# Nanobody variants against a Pseudonocardiaceae DUF2795 domain-containing protein

Target sequence: MVSVVINVDSMAGAVPVTRFEILDAVEGAFVRRPVTKSELLESARDAGARVELLATLNRLRDRRFSNARDLWADLEDVPVDR

Starting nanobody (VHH): QVQLVESGGGSVQAGGSLRLSCAASGVLDDNTVMGWFRQAPGKQREFVAAIIVDTGFEYYADSVKGRFTITRDNAKNTMYLQMDSLKPEDTAVYYCNALSVGYGLRVDDYWGQGTQVTVSS

Co-folded model of the target and the binder:
């Protein structure tokens, strides 16, 4: 059986992820440092982050992060705000 | 280009179970998030569950926690949604989704055609 798949490129959830949005989702994780990628993803999940934000955070290298500013070395392309 | 094909939808009585499948053709980046969204008539599409391809990290909407389980078979490039303890409120068209966010915030976003799930009281 052949199914038709419709590719809707870039239409749904098109609001860009920002550093402000990321910080809002993960600020609680940095109470204890250093923080791992897994802990950041868990913090964002627990904060109810949208899938696009989780996909963006997943670009982080699997390393330890001492403070929130350390994130941007792995996410240089993410703008501060809208 | 990635193509997503859902299967496994159908009708069940409340309290029943269904398993949805989503087969992906094409190459998915390791950082891809695969997931399920659903849309009931007259409502906005809502998030159900997701799994990160490279780590297996699972994420669920509060409304389905403890009842739905998302899994992935890497060898078959197929994602599954096991739906237990189904309620009439779960009635919707379920859509498979694959999403990646690349450098420069380039978004690759793929959707299946959807499969109907109907839960009768």
């Amino acid at each position: 059986m052949v199914s038709v798949v419709i590719n809707v490129d870039s239409m749904a959830g098109a609001v860009p992820v920002t550093r402000f949005e990321i910080l809002d989702a993960v600020e609680g994780a940095f109470v204890r440092r250093p923080v791992t990628k897994s802990e950041l993803l868990e913090s964002a999940r627990d904060a109810g982050a949208r899938v696009e934000l989780l996909a963006t955070l997943n670009r982080l290298r699997d390393r330890r992060f001492s403070n929130a500013r350390d994130l941007w070395a792995d996410l240089e392309d993410v703008p501060v705000d809208r | 280009q990635v193509q997503l094909v859902e299967s496994g939808g159908g009708s069940v009585q409340a309290g029943g179970s269904l398993r949805l499948s989503c087969a992906a053709s094409g190459v998915l980046d390791d950082n891809t998030v695969m997931g399920w969204f659903r849309q009931a008539p007259g409502k906005q599409r809502e998030f159900v569950a997701a799994i990160i391809v490279d780590t297996g990290f699972e994420y669920y909407a509060d409304s389905v926690k403890g009842r739905f389980t998302i899994t992935r078979d890497n060898a078959k490039n197929t994602m599954y949604l096991q739906m237990d303890s189904l309620k009439p409120e779960d009635t919707a068209v379920y859509y498979c989704n694959a999403l990646s966010v690349g450098y420069g915030l380039r978004v690759d976003d793929y959707w299946g055609q959807g499969t109907q799930v109907t839960v009768s009281s």

The site on this DUF2795 domain-containing protein was largely helical. The nanobody's CDR2 loop covered target Leu41, Arg45, Leu54 and Asn58, while CDR1, CDR3 and the framework gathered around target Val51 and Ala55. CDR3 also reached a target loop at Asp77 to Pro79. Numbering runs sequentially along each chain and follows no antibody scheme.

All structures and effects described here were computed by a predictive model, and none was measured. Each mutant was compared with the parent sequence, meaning the best design up to that point.

## Asp54Glu

The Asp54Glu variant's predicted engagement with the target remained about steady, and the parent sequence was kept. In CDR2, Asp54 had hydrogen-bonded to target Asn58, whereas the longer glutamate only grazed target Lys37 and Asn58. That bond therefore appeared dispensable.

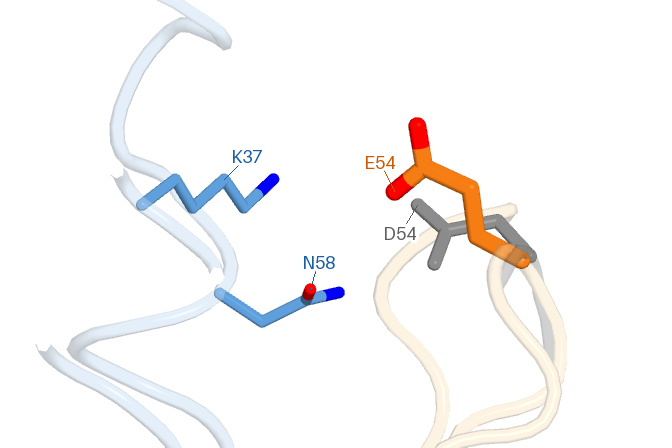
Asp54Glu, with the old side chain in gray, the new one in orange, and target Lys37 and Asn58 in blue. Here and below, any dashes link polar atoms that lie close in one sampled model; the text goes by what most predictions agree on, which may be fewer bonds.

## Ile52Tyr/Tyr59Phe

In mutant Ile52Tyr/Tyr59Phe, predicted target binding was greatly diminished. Within CDR2, Ile52 had rested against target Leu41 and Asn58, while Tyr59 lay against target Arg45, Gly48, Ala49 and Leu54 and hydrogen-bonded to the Ala49 backbone. The mutant could not be placed reliably. Crowding at position 52 or loss of the hydroxyl at 59 could have been responsible, but the pair did not separate them.

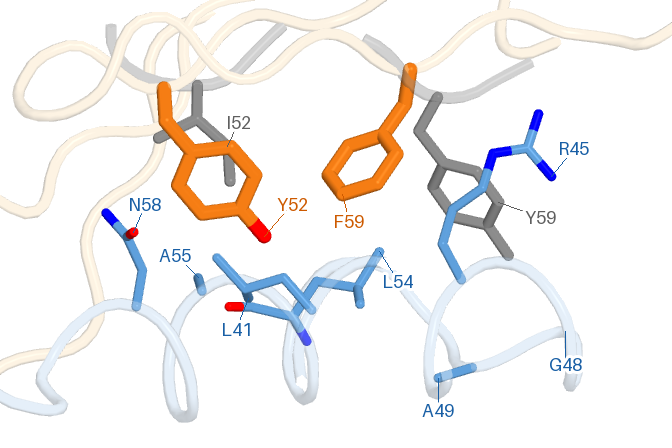
Ile52Tyr/Tyr59Phe, with target residues including Leu41, Arg45, Ala49 and Asn58.

## Leu105Met

The Leu105Met variant's predicted affinity rose above that of the parent sequence, and the mutation was carried forward. In CDR3, Leu105 had touched target Pro79. Methionine kept the backbone hydrogen bond to target Asp77 and settled against target Thr56, Asp77 and Val78 instead. Its flexible, unbranched chain probably fitted better between helix and loop.

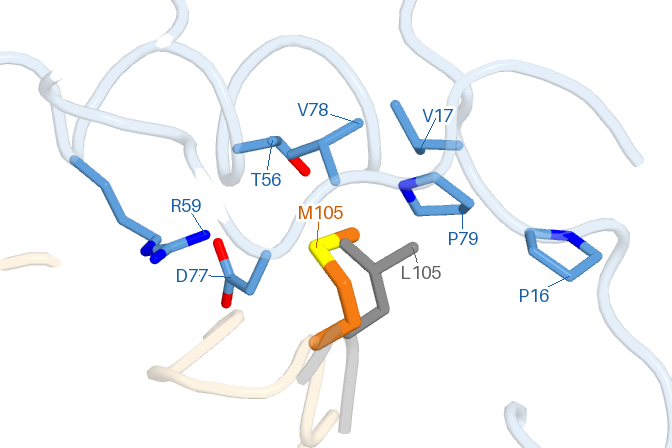
Leu105Met, with target residues including Thr56, Asp77, Val78 and Pro79.

## Tyr59His

The Tyr59His variant's modelled engagement intensified, making it the new parent sequence. Histidine retained tyrosine's contacts with target Arg45 and Leu54 and the bond to the Ala49 backbone, but gave up those with target Gly48. Next door, binder Glu58 gained a backbone hydrogen bond to target Arg45. The smaller polar ring may have let this stretch of CDR2 sit closer.

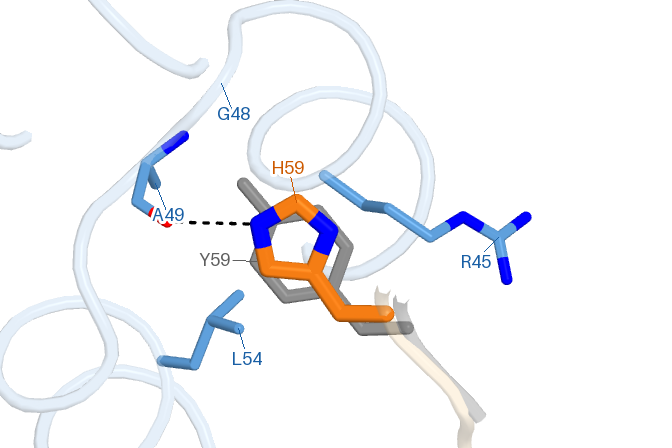
Tyr59His, with target Arg45, Gly48, Ala49 and Leu54.

## Val101Glu

In mutant Val101Glu, computed target binding was diminished. Val101 in CDR3 had covered target Ala55, but glutamate met target Arg45 in a different binding orientation. A charged group was probably a poor partner for the small nonpolar alanine.

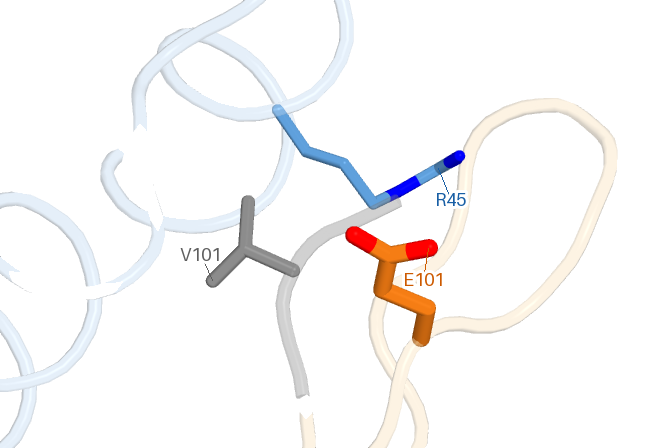
Val101Glu and target Arg45, with the old binder laid onto the new pose.

## Glu58Leu/Asp109Glu

The Glu58Leu/Asp109Glu variant's expected affinity exceeded that of the parent sequence, and both mutations were kept. Leu58 in CDR2 preserved the backbone bond to target Arg45. In CDR3, Asp109 had only brushed target Ile6, Asn7 and Val8, while Glu109 lay near target Glu52, a normally unfavorable pairing of like charges. These contacts did not explain the gain, and neither mutation was tested alone.

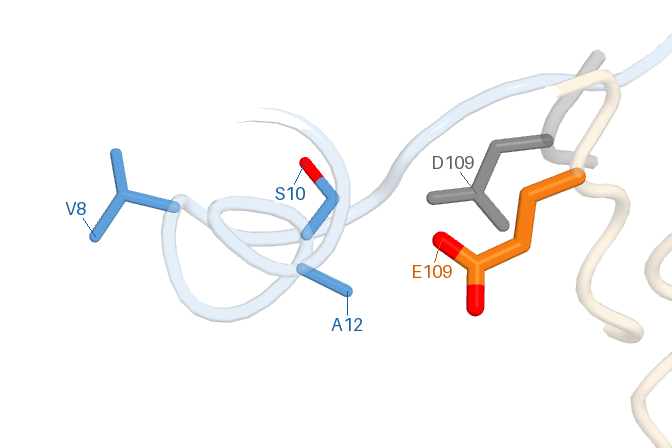
Asp109Glu, with target Val8, Ser10 and Ala12.

## Phe57Gln

The Phe57Gln variant's predicted engagement held roughly steady, and the parent sequence stood. The CDR2 phenylalanine had lain across target Leu41, Glu42 and Arg45. With glutamine, the nanobody docked differently and the residue only skimmed target Met11 and Glu52. The level result thus said little about whether glutamine could replace the ring in the original orientation.

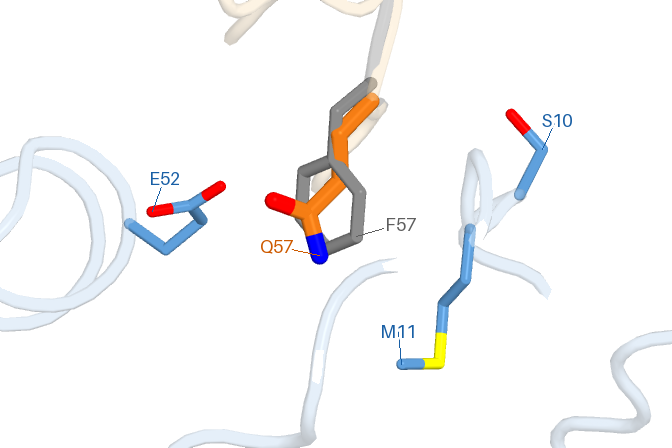
Phe57Gln and target Ser10, Met11 and Glu52, with the old binder laid onto the new pose.

## Leu99Gln

In mutant Leu99Gln, predicted target binding fell sharply. Leu99 in CDR3 had contacted target Val51 and Glu52. Glutamine kept only Val51, and the nanobody shifted. Binder Glu109 moved away from target Glu52, but any relief of repulsion was apparently outweighed by placing a polar amide against a hydrophobic surface.

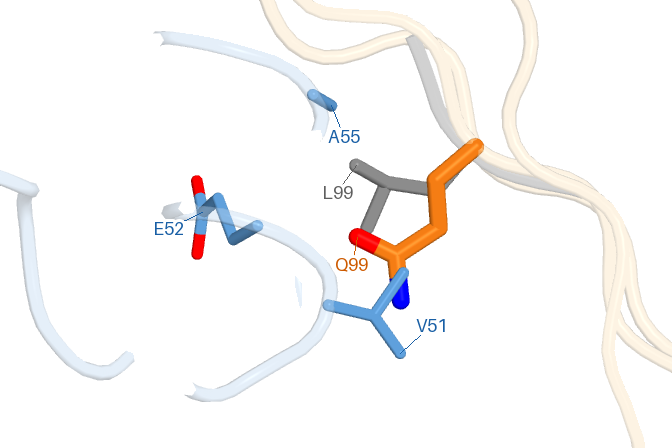
Leu99Gln, with target Val51, Glu52 and Ala55.

## Met105Gly

The Met105Gly variant's computed affinity sank below that of the parent sequence. Glycine lost methionine's packing against target Thr56, Asp77 and Val78 and its backbone bond, leaving only a faint touch on Asp77. Binder Tyr103 gained contact with that aspartate in the shifted complex, which seemingly could not make up for the missing side chain.

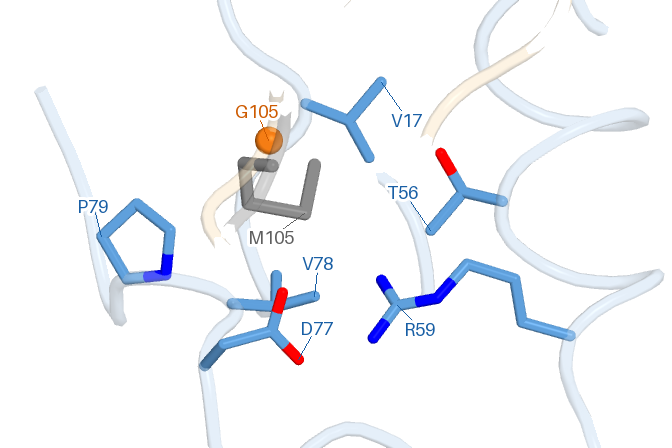
Met105Gly, with target residues including Thr56, Asp77 and Val78.

## Thr55Asn

The Thr55Asn variant's predicted engagement strengthened, and the mutation joined the parent sequence. Thr55 in CDR2 had made no consistent contact, whereas asparagine hydrogen-bonded to target Asn58. Its amide extends farther than threonine's hydroxyl and can both donate and accept hydrogen bonds, which plausibly suited another amide.

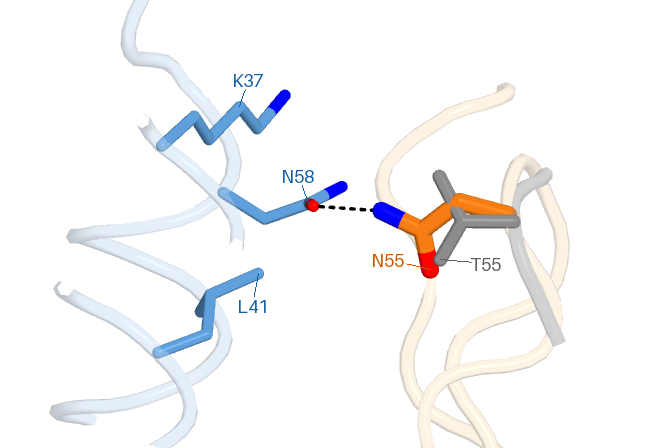
Thr55Asn, with target Lys37, Leu41 and Asn58.

## Met105His

In mutant Met105His, modelled target binding was reduced. The nanobody shifted, and histidine leaned on target Pro16, abandoning methionine's contacts with target Thr56, Asp77 and Val78. A rigid polar ring probably could not follow the surface as the flexible chain had.

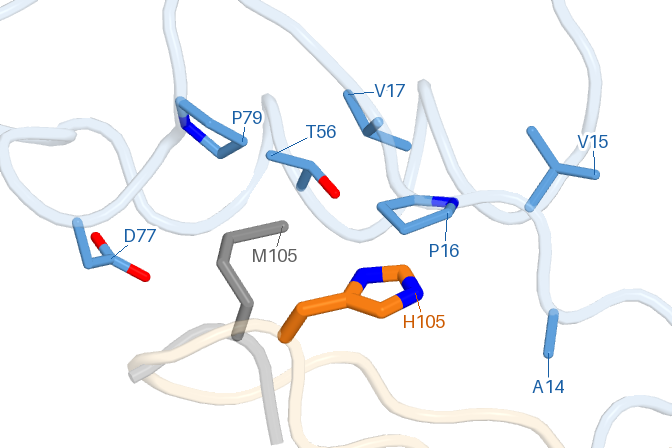
Met105His, with target residues including Pro16, Thr56 and Asp77.

## Val33Trp/Tyr103Lys

The Val33Trp/Tyr103Lys variant's predicted affinity dropped far below that of the parent sequence. Val33 in CDR1 had nestled against target Val51 and Ala55, and Tyr103 in CDR3 against target Asp77. No dependable arrangement emerged for the mutant. Tryptophan may have been too bulky, although exchanging the aromatic ring for lysine could also have contributed.

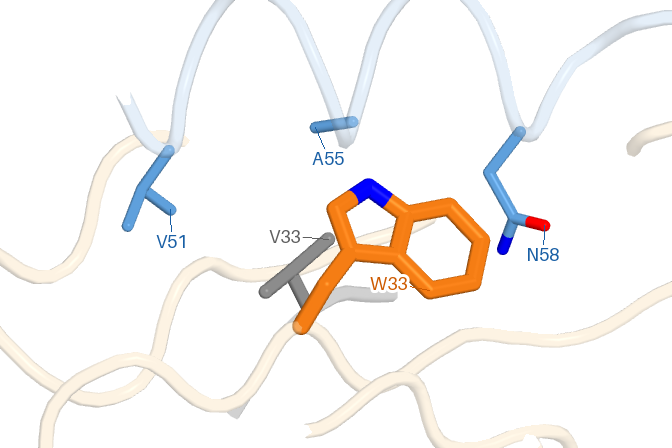
Val33Trp, with target Val51, Ala55 and Asn58.

## Val101Ser

The Val101Ser variant's computed engagement faded. Serine still touched target Ala55, as valine had, so the contact alone did not explain the loss. Together with the glutamate result, it suggested that this CDR3 position needed a nonpolar surface.

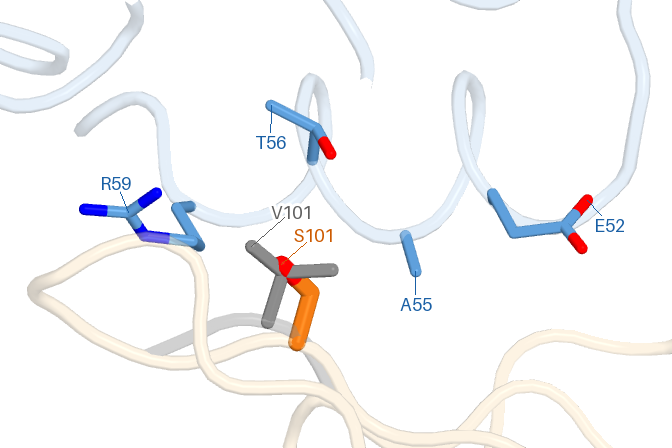
Val101Ser, with target Glu52, Ala55, Thr56 and Arg59.

## Asp54Gln/Leu99Phe

In mutant Asp54Gln/Leu99Phe, predicted target binding was essentially preserved, and neither mutation was adopted. Binder Gln54 kept the hydrogen bond to target Asn58 and also bonded to Lys37. Phe99 touched target Val51 and Glu52, where leucine in this parent sequence reached only Glu52.

As the nanobody shifted, its Phe57 gained target Leu54 and its Val101 gained target Thr56, but its Val33 lost target Val51 and its Ile52 lost target Leu41. A backbone bond to target Asp77 passed from binder Gly104 to Tyr103. Gains and losses may have cancelled.

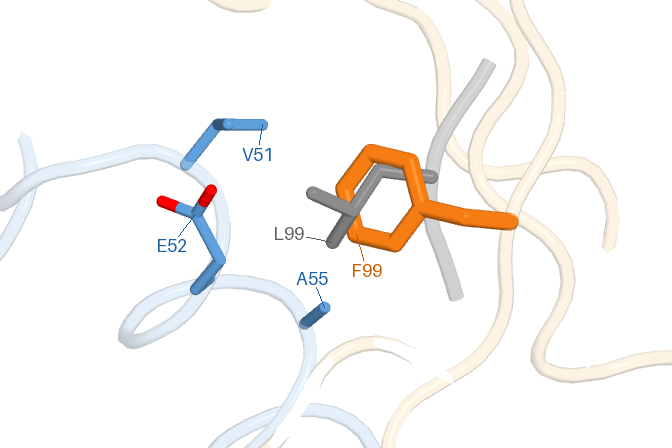
Leu99Phe, with target Val51, Glu52 and Ala55.

## Asn31Asp

The Asn31Asp variant's expected affinity fell below that of the parent sequence. Asn31 in CDR1 had only grazed target Ala55, Asn58 and Arg59, and aspartate grazed Asn58 alone. The mutation added negative charge with little change in shape, but such marginal contacts offered no clear explanation.

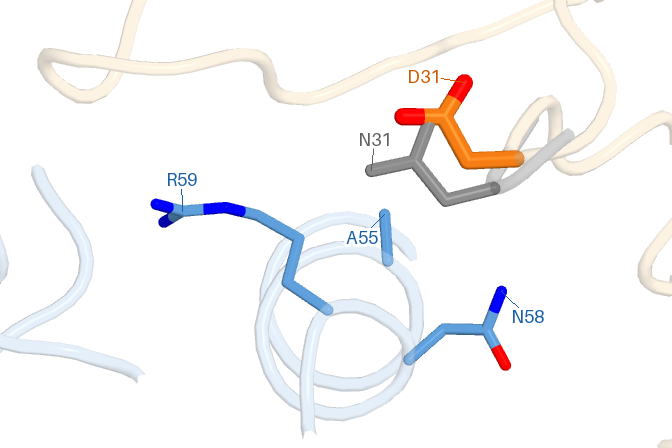
Asn31Asp, with target Ala55, Asn58 and Arg59.

## Ile52Leu/Gly102Ala

The Ile52Leu/Gly102Ala variant's modelled engagement weakened. Binder Leu52 still met target Leu41 and Asn58, and Ala102 in CDR3, like glycine, scarcely reached target Arg59 and Asp77. The nanobody nevertheless shifted: its Gly104 and Met105 lost their backbone bonds to target Asp77, and its Leu99 left target Glu52. New contacts from binder Val101 to target Glu52 and Thr56, and a backbone bond from binder Tyr103 to Asp77, apparently did not compensate. Either mutation could have caused the shift.

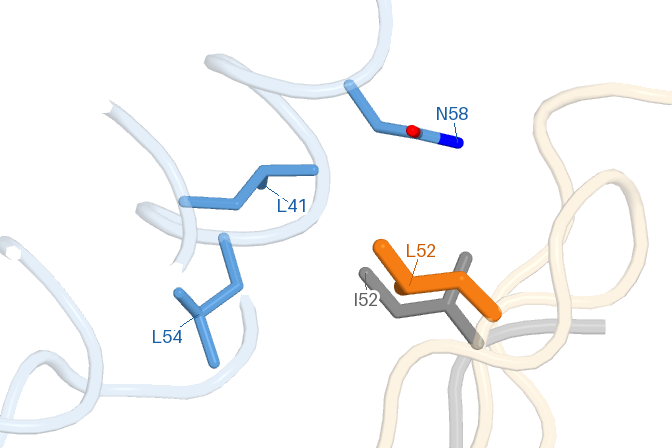
Ile52Leu, with target Leu41, Leu54 and Asn58.

## Ile52Val

In mutant Ile52Val, predicted target binding was severely diminished. The nanobody took a different orientation, with valine against target Val51 instead of Leu41 and Asn58. Valine is only one carbon smaller, so isoleucine's reach probably helped to seat CDR2.

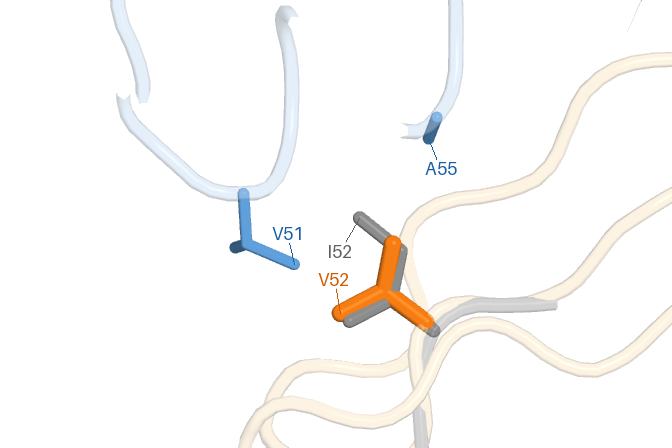
Ile52Val and target Val51 and Ala55, with the old binder laid onto the new pose.

## Thr55Asn/Glu58Leu/Tyr59His/Leu105Met/Asp109Glu

The best design overall combined these mutations. It had a confidently modelled interface and was predicted to bind far better than the starting nanobody.

Final sequence: QVQLVESGGGSVQAGGSLRLSCAASGVLDDNTVMGWFRQAPGKQREFVAAIIVDNGFLHYADSVKGRFTITRDNAKNTMYLQMDSLKPEDTAVYYCNALSVGYGMRVDEYWGQGTQVTVSS

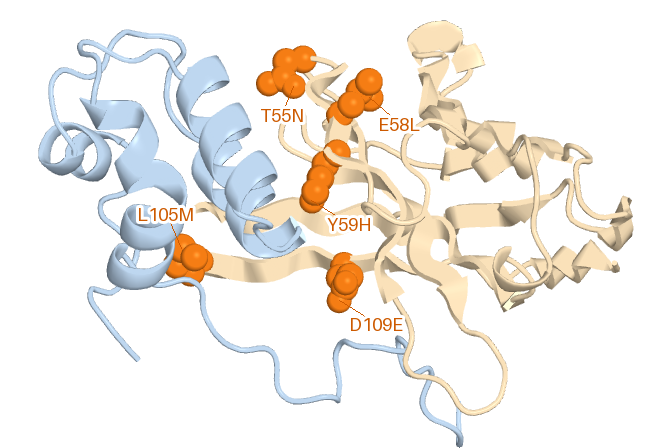
The whole final complex, with the target in pale blue, the binder in pale orange, and side chains that differ from the start as orange spheres.

## What the predictions favored

Around target Val51 and Ala55, the predictions favored hydrophobic cover, supplied by binder Val33, Val101 and framework Phe37 and Phe47, with Leu99 alongside. Polar replacements at 99 and 101 fared poorly, while phenylalanine at 99 was tolerated in a double mutant. Against target Leu41, isoleucine was the best residue tried at binder position 52.

Elsewhere in CDR2, they favored Asn55 for its hydrogen bond to target Asn58, and the compact His59 against target Arg45 and Leu54. Binder position 54 was more forgiving, and Leu58 and Glu109 were supported only as a pair. At the target's Asp77 loop, the preferred arrangement combined backbone bonds from binder Gly104 and Met105 with methionine's flexible nonpolar side chain.

The binder changes to avoid, on these predictions, were shortening Ile52, making 99 or 101 polar, placing glycine or histidine at 105, and introducing aspartate at 31. Large aromatics at 33 and 52 were also suspect, though each was seen only alongside another mutation.